The target is a PqqD family protein from Bacteroidota. Its binding site combines a largely hydrophobic surface, formed by strands and a short helical stretch, with a loop that mixes charged and nonpolar side chains.

Target sequence: MNNMKNFTISNKGVAFENFIDEIVVVNLPIGYYYSLKGSARALFLHIVNGSNREILSKFIVSNFEVTMEDAVSAAEDFITKLDGHNLLVETMNVEDIIPNEMIERTPFDIPTIEIYDDMKELLSLDPIHDVDSVQGWPLKK

The binder is a nanobody, which starts as: DVQLQASGGGSVQAGGSLRLSCVASQNINNFILMGWYRQVPGSQRERVALIFREDTVYAGSVEGRFTISRDNAKNSIYLQMNNLKPEDSAVYYCRASRGKGYWGQGTQVTVSS

Predicted complex (target, then binder):
Amino acid sequence: MNNMKNFTISNKGVAFENFIDEIVVVNLPIGYYYSLKGSARALFLHIVNGSNREILSKFIVSNFEVTMEDAVSAAEDFITKLDGHNLLVETMNVEDIIPNEMIERTPFDIPTIEIYDDMKELLSLDPIHDVDSVQGWPLKK
Amino acid sequence: DVQLQASGGGSVQAGGSLRLSCVASQNINNFILMGWYRQVPGSQRERVALIFREDTVYAGSVEGRFTISRDNAKNSIYLQMNNLKPEDSAVYYCRASRGKGYWGQGTQVTVSS
């Protein structure tokens, strides 16, 4: 499942736009879109340039008021969520994080991803049978 | 409060073309995902084409024949349907979403052999 060492955001049917206070990500083939705010937005923007578990953890500690232990846990959870939605692809291009004490660390909110799924709505318009679309995405990989 | 007006359906012979239009009651830049769906009696409504900004995706059965587009100045999306086949006959619906999704009323497309 987590076979990728180095990864970036997929460009295969995935598009995103960086707004002032959120990133919106669209997975066009499946019709899902996602809203990422706060720390999730920062982590996503970092991954766009290529990352891995170690580098992402260093990024989190460098930018947020959090321990390395909690940063490692948050990084793993965030990567697992993105990978489960097919939002990551392998890359060869990553740059390590060089500590910069001049960067002011900010409070860390747990990264969350809001998910919007049109399949649940489509099934309710034609309710031949009940289909559970609980947040267990990817619902049908 | 959000209204989508779909139009442009009709009857056409196989191999013909139609252009569907969907006009929104508000600025379409307020939506994230827009698209066209279709439904034949007795079946689920299915995705035909989706658009986000300038990125598009199509159902395999229509790829190469159908083109979704948007015109921000007219608050509209379109579906150009070329080389129509009898199996394209359906009620076509437009949808726009930002969190909540909104549906237009359907427009009937009928393709005769």

Both chains are numbered sequentially, without an antibody scheme, and target residues are always marked as such. Every structure is computed and every verdict is predicted from a modelled interface score, so nothing is measured.

At the outset, binder Ile32 and Leu33 in CDR1 and Phe52 in CDR2 cover the strands, while Arg53 pairs with target Glu17. Framework residues Tyr37, Arg47 and Trp103 meet the loop. Each mutant is made from the best design so far, the incumbent, and judged against it.

Problem: What do L50F and D55N do in CDR2?

Solution: The mutant ranks far lower. Leu50 grazes target Leu28 and Gly31, and Asp55 grazes target Ala15 and Leu28. The mutant cannot be placed reliably, so its contacts offer no explanation.

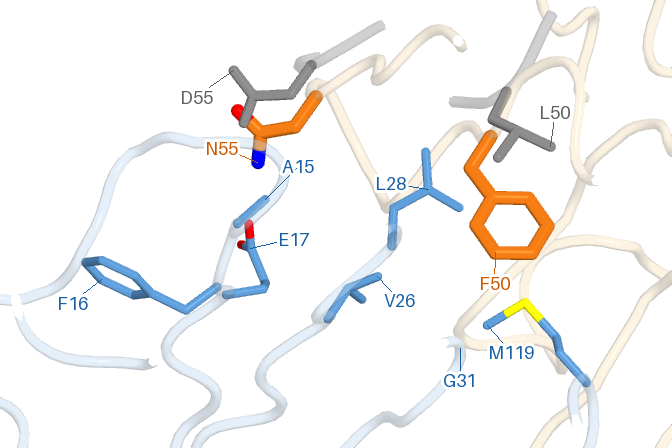
L50F and D55N near target Ala15, Leu28 and Gly31, with old side chains gray, new ones orange and target residues blue. In every panel, a dashed line is a polar contact in that particular model; the text counts only contacts that most of the models share.

Problem: How about T56W in CDR2 with R98Y in CDR3?

Solution: Predicted binding is greatly reduced. Thr56 only brushes target Leu28, while Arg98 has a salt bridge to target Glu22 that tyrosine cannot form. That loss may matter, but no dependable pose emerges to check it.

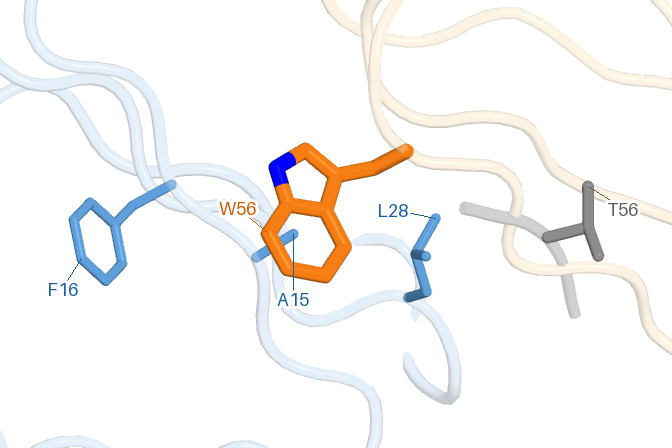
T56W, laid onto the earlier pose, near target Ala15, Phe16 and Leu28.

Problem: What follows from G99K alone, in CDR3?

Solution: The modelled interface improves, and this becomes the incumbent. Lys99 keeps glycine's backbone hydrogen bond to target Tyr33 and now lies against target Tyr116. Resting a long side chain on that ring plausibly outweighs repulsion from nearby target Lys37.

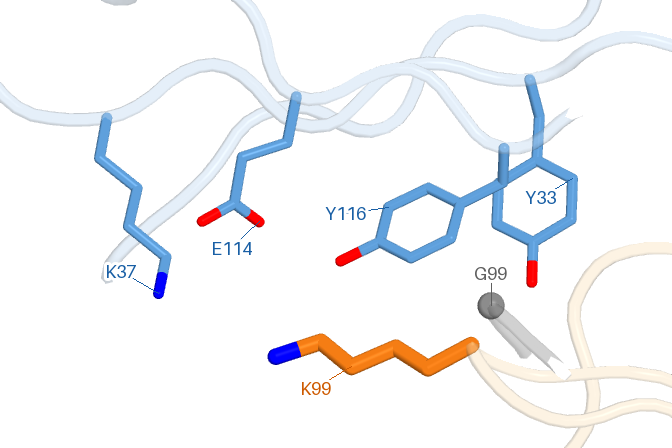
G99K beside target Tyr33, Lys37 and Tyr116.

Problem: Where do T56G and Y58D in CDR2 lead, together with R98Y?

Solution: The result is far inferior by the score. Thr56 and Tyr58 lightly touch target Leu28 and Trp137, respectively, and the charge that pairs with target Glu22 is again removed. With the new pose uncertain, no substitution can be singled out.

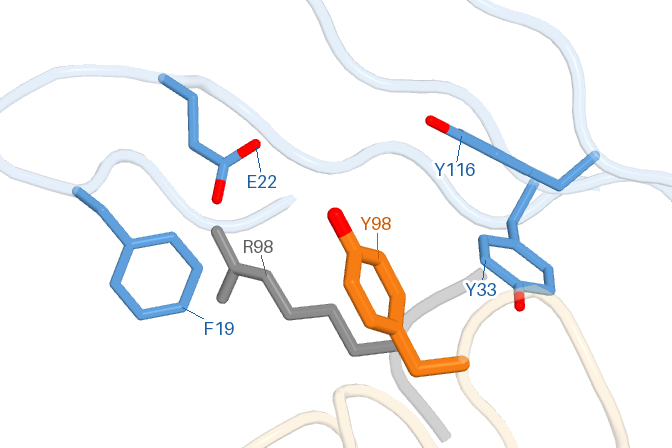
R98Y near target Phe19, Glu22 and Tyr33.

Problem: What if L33I in CDR1 accompanies K99T?

Solution: The modelled interface deteriorates sharply. In a shifted pose, Ile33 trades target Gly31 for target Val26 and Leu28. Thr99 still meets target Tyr116 but loses the backbone bond to target Tyr33, and Arg47 releases the backbone of target Ile30. Either substitution could be responsible.

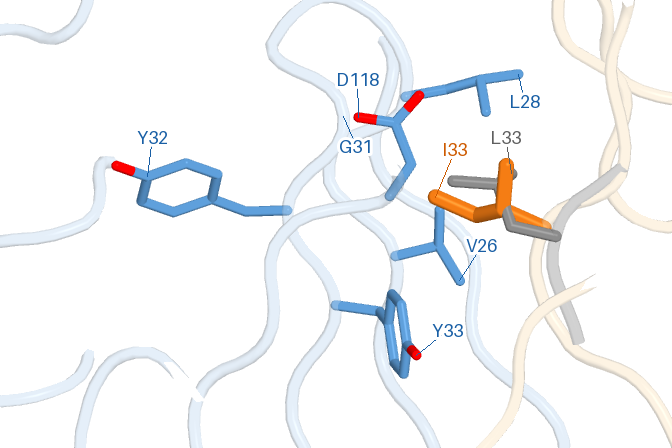
L33I among target Val26, Leu28 and Tyr33.

Problem: And L33I with L50I and, in CDR3, R95K?

Solution: This mutant ranks higher, and all three substitutions carry forward. The pose shifts, and Ile33 adds target Val26, Leu28 and Met119 to leucine's contacts, suggesting that its branched shape suits this hydrophobic patch. Ile50 moves from target Trp137 to target Leu28. Position 95 exchanges a salt bridge with target Glu121 for a hydrogen bond to the backbone of target Asp118, while Tyr37 now bonds to the backbone of target Met119 and Lys120.

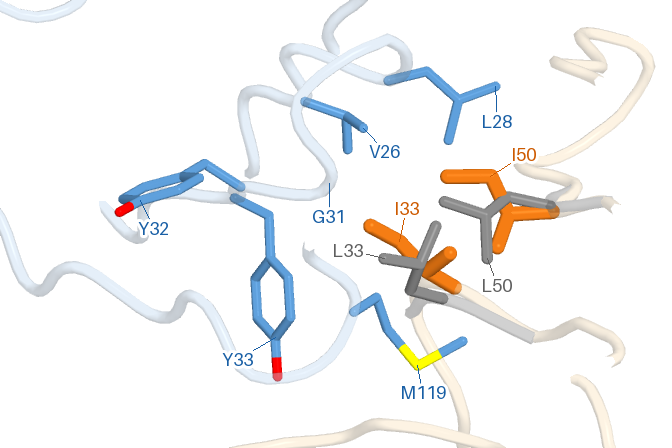
L33I and L50I near target Val26, Leu28 and Met119, with the old binder laid onto the new pose.

Problem: What comes of I50L and V57D, both in CDR2?

Solution: Predicted binding is improved, and both are kept. Leu50 retains target Leu28 and adds target Met119. Asp57, despite its charge, sits against target Leu28 and Pro29 just as valine does, and Arg47 regains its bond to target Ile30. The added contacts may explain the gain.

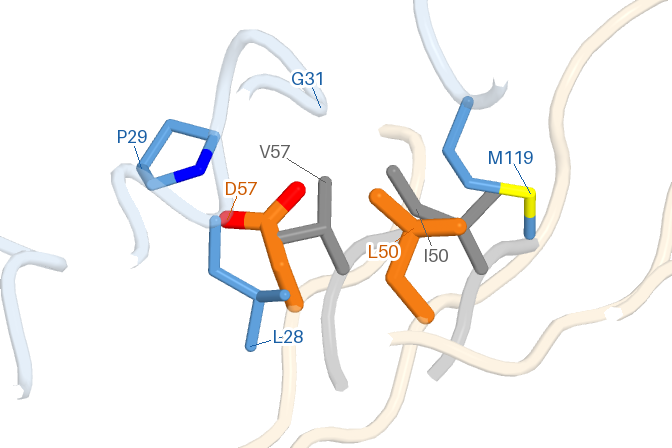
I50L and V57D beside target Leu28, Pro29 and Met119.

Problem: How do R53W and D57I in CDR2 fare with S97M in CDR3?

Solution: They rank far lower. The substitutions remove Arg53's salt bridge to target Glu17 and replace Ser97, which hydrogen-bonds to target Asp118. Nonpolar side chains probably suit those acids poorly, though there is no trustworthy pose to inspect.

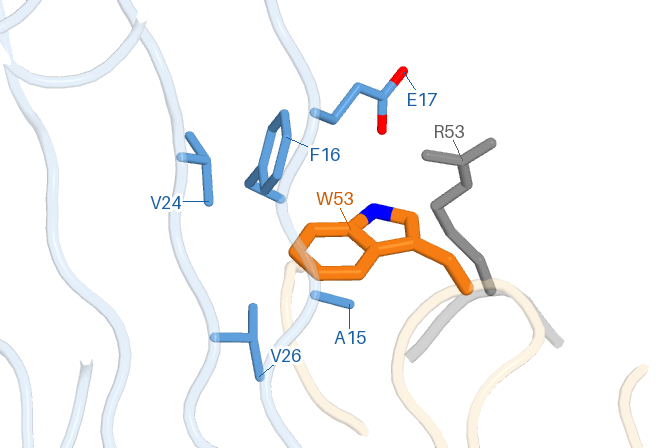
R53W, laid onto the earlier pose, near target Phe16, Glu17 and Val24.

Problem: What about L50W with the CDR3 substitutions S97I and K100Y?

Solution: Predicted binding is much reduced. The nanobody docks differently, with Trp50 at target Phe19, Ile97 at target Trp137 and Tyr100 skimming target Pro127 and Val131. Positions 50 and 97 both leave target Met119, perhaps because the larger residues do not fit there.

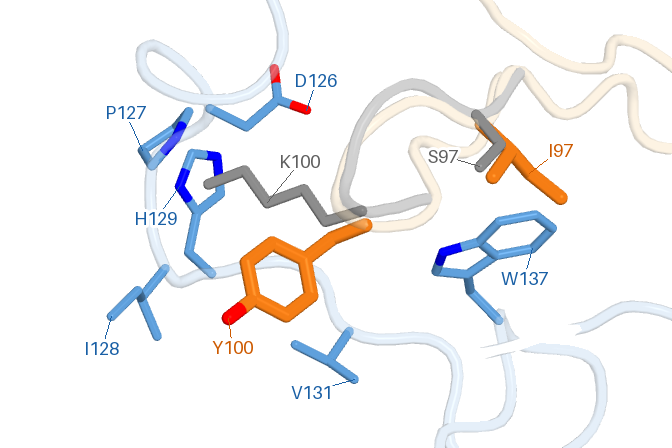
S97I and K100Y near target Pro127, Val131 and Trp137, with the old binder laid onto the new pose.

Problem: What happens when CDR2 takes L50F, I51Y and D57E?

Solution: The modelled interface deteriorates badly. All three positions lose touch with target Leu28 as the pose shifts. Neither new ring finds a lasting partner, Glu57 moves to target Pro138, and Tyr37 loses its bonds to the target backbone.

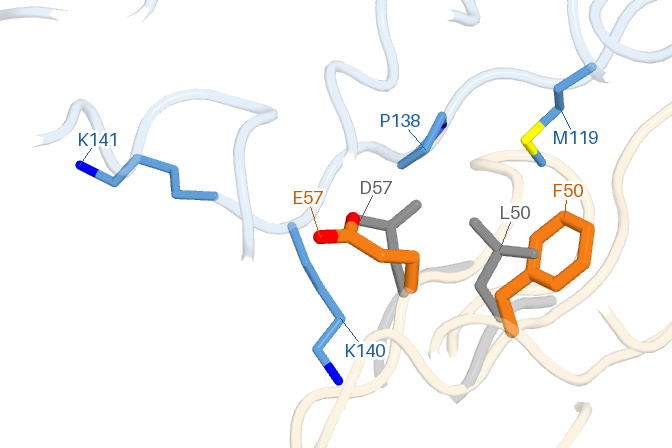
D57E and L50F with target Met119 and Pro138, the old binder laid onto the new pose.

Problem: How does L50F do alongside A96Y and R98T in CDR3?

Solution: By the score, it is far inferior. Phe50 meets target Gly31 in place of target Leu28 and Met119, and Tyr96 makes no consistent contact. Thr98 gains a backbone bond to target Tyr33, but the shifted pose separates Ile33 from target Leu28 and Tyr37 from the target backbone.

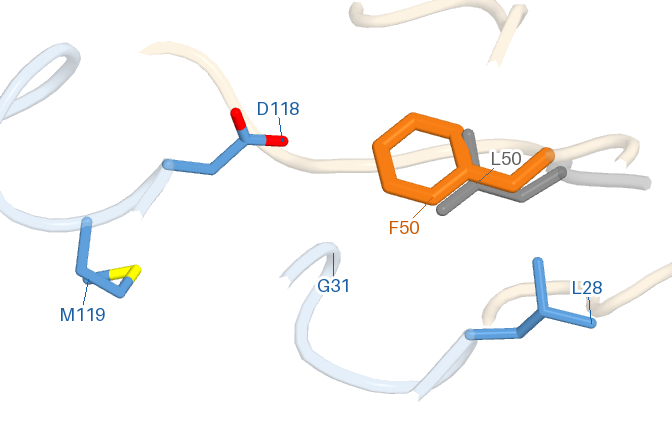
L50F near target Leu28, Gly31 and Met119.

Problem: What is the effect of I33F and K95R, with E54T in CDR2?

Solution: The mutant ranks lower. Phe33 gains target Tyr32 and Asp118 but drops target Met119, as does Arg95, which pairs with target Glu121. Position 54 has no stable contact either way. Tyr37 and Arg47 lose bonds to the target backbone, which may cost more than the salt bridge returns.

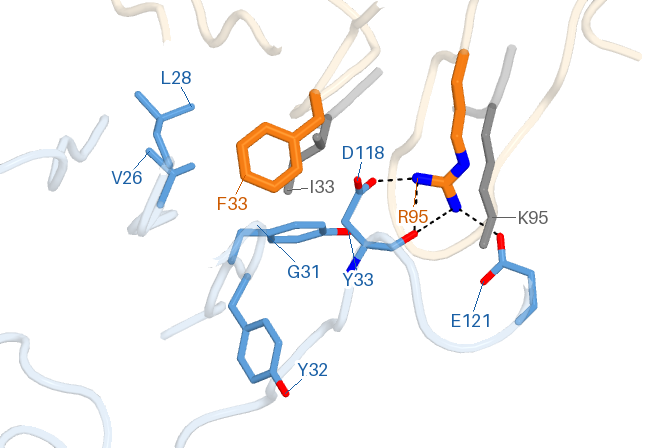
I33F and K95R among target Tyr32, Asp118 and Glu121.

Problem: And K95R with F31L in CDR1 and D55N in CDR2?

Solution: This combination is superior by the score and becomes the incumbent. Arg95 keeps lysine's contacts, and both it and Ser97 now nestle against target Asp118. Position 31 still lacks a steady partner, and position 55 still only brushes target Ala15 and Leu28. Closer packing on the loop is a possible cause, but no substitution is isolated.

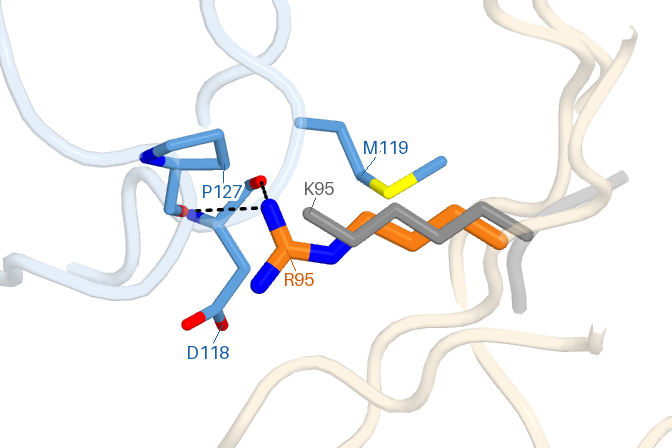
K95R beside target Asp118 and Met119.

Problem: What do I32L, I33T and D57E bring?

Solution: Predicted binding is sharply reduced. Leu32 keeps isoleucine's partners, but Thr33 retains only target Val26, and Glu57 loses target Leu28 as the pose shifts. Threonine is probably too small and polar for this patch.

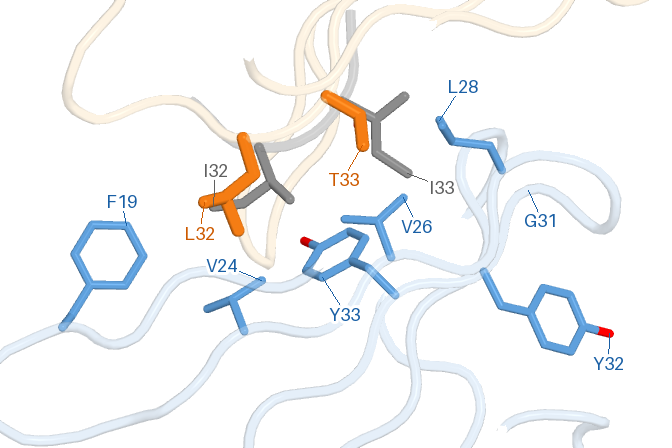
I32L and I33T near target Phe19, Val24, Val26 and Tyr33.

Problem: Where does I33L with D57G rank?

Solution: It ranks far below the incumbent. Leu33 holds only target Gly31 and Tyr33, while Gly57, lacking a side chain, gives up target Pro29 and scarcely reaches target Leu28. The pose shifts, and Tyr37 swaps its bonds to the loop backbone for one to target Asp118.

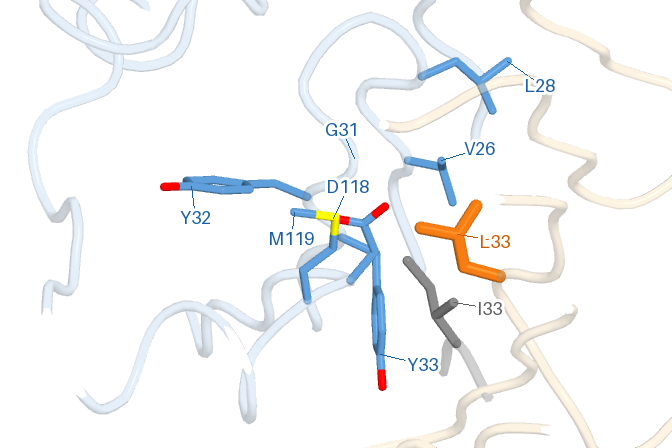
I33L among target Val26, Leu28, Gly31 and Tyr33.

Problem: How does I33F behave with D57V?

Solution: The pair is far inferior by the score. Ile33 and Asp57 both lean on target Leu28, but the mutant yields no reliable pose. Earlier incumbents accommodate Val57, so suspicion falls on the bulky ring, without proof.

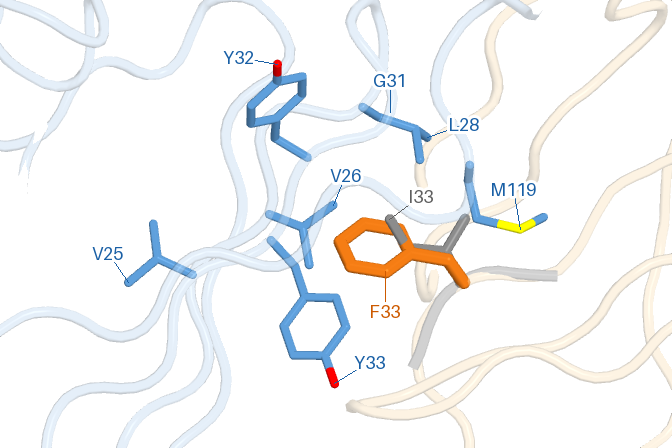
I33F, laid onto the earlier pose, near target Val26, Leu28 and Met119.

Problem: What results from I32F and F52I, plus G101H in CDR3?

Solution: The modelled interface deteriorates greatly. Phe32 spreads across more of the strands and Ile52 adds target Trp137, yet the pose shifts and Ile33 loses target Leu28, Gly31 and Met119. His101 touches target Met119 but lacks glycine's backbone bond to target Asp118. New contacts apparently fail to compensate for those displaced.

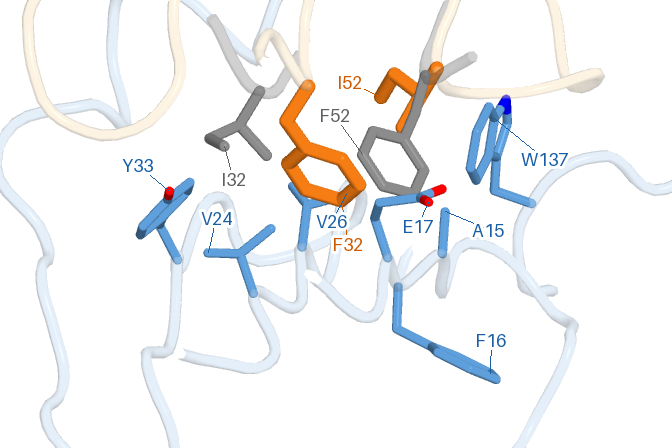
I32F and F52I near target Ala15, Val24, Val26 and Trp137.

Problem: What do R53S, R98Y and G101L do together?

Solution: Predicted binding is strongly reduced. Ser53 replaces the salt bridge to target Glu17 with a hydrogen bond, and Tyr98 engages target Glu22 and Val24, whereas arginine only grazes target Tyr33. Leu101 loses the backbone bond to target Asp118 in a shifted pose, as histidine does, hinting that this position has little room for a side chain.

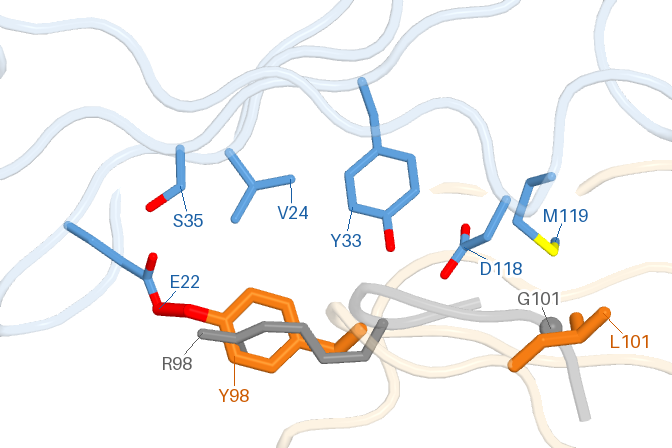
R98Y and G101L near target Glu22, Val24, Asp118 and Met119, with the old binder laid onto the new pose.

The best design overall carries F31L, L33I, D55N, V57D and G99K, with Leu50 and Arg95 restored. It ranks far higher than the start, and its interface is confidently predicted.

Final sequence: DVQLQASGGGSVQAGGSLRLSCVASQNINNLIIMGWYRQVPGSQRERVALIFRENTDYAGSVEGRFTISRDNAKNSIYLQMNNLKPEDSAVYYCRASRKKGYWGQGTQVTVSS

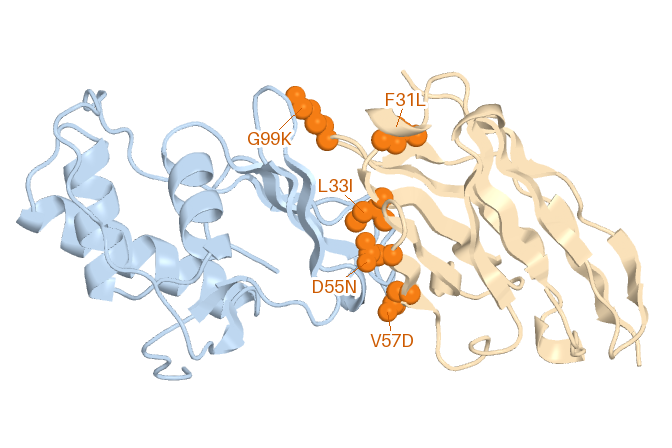
The whole final complex, with the target pale blue, the binder pale orange and side chains that differ from the start as orange spheres.

What, then, does this target want? The predictions favor medium-sized aliphatic side chains on its hydrophobic surface: Ile32 against target Phe19, Val24 and Tyr33, and Ile33 and Leu50 spanning target Leu28 and Met119. Beside them, Phe52 covers target Ala15 and Val26, Asp57 rests on target Leu28 and Pro29, and Arg53 supplies a positive charge for target Glu17. Lys99, the only substitution tested alone, offers a long side chain to target Tyr116.

Along the loop, the predictions favor hydrogen bonds to the target backbone from Tyr37, Arg47 and a basic residue at 95, with small Ser97 and Gly101 beside target Asp118 and Trp103 against target Leu122. They disfavor aromatic rings at binder positions 33 and 50, bulk at 97 and 101, and changes that pull Tyr37 off the loop backbone. Those warnings come from combined substitutions, so each remains an inference.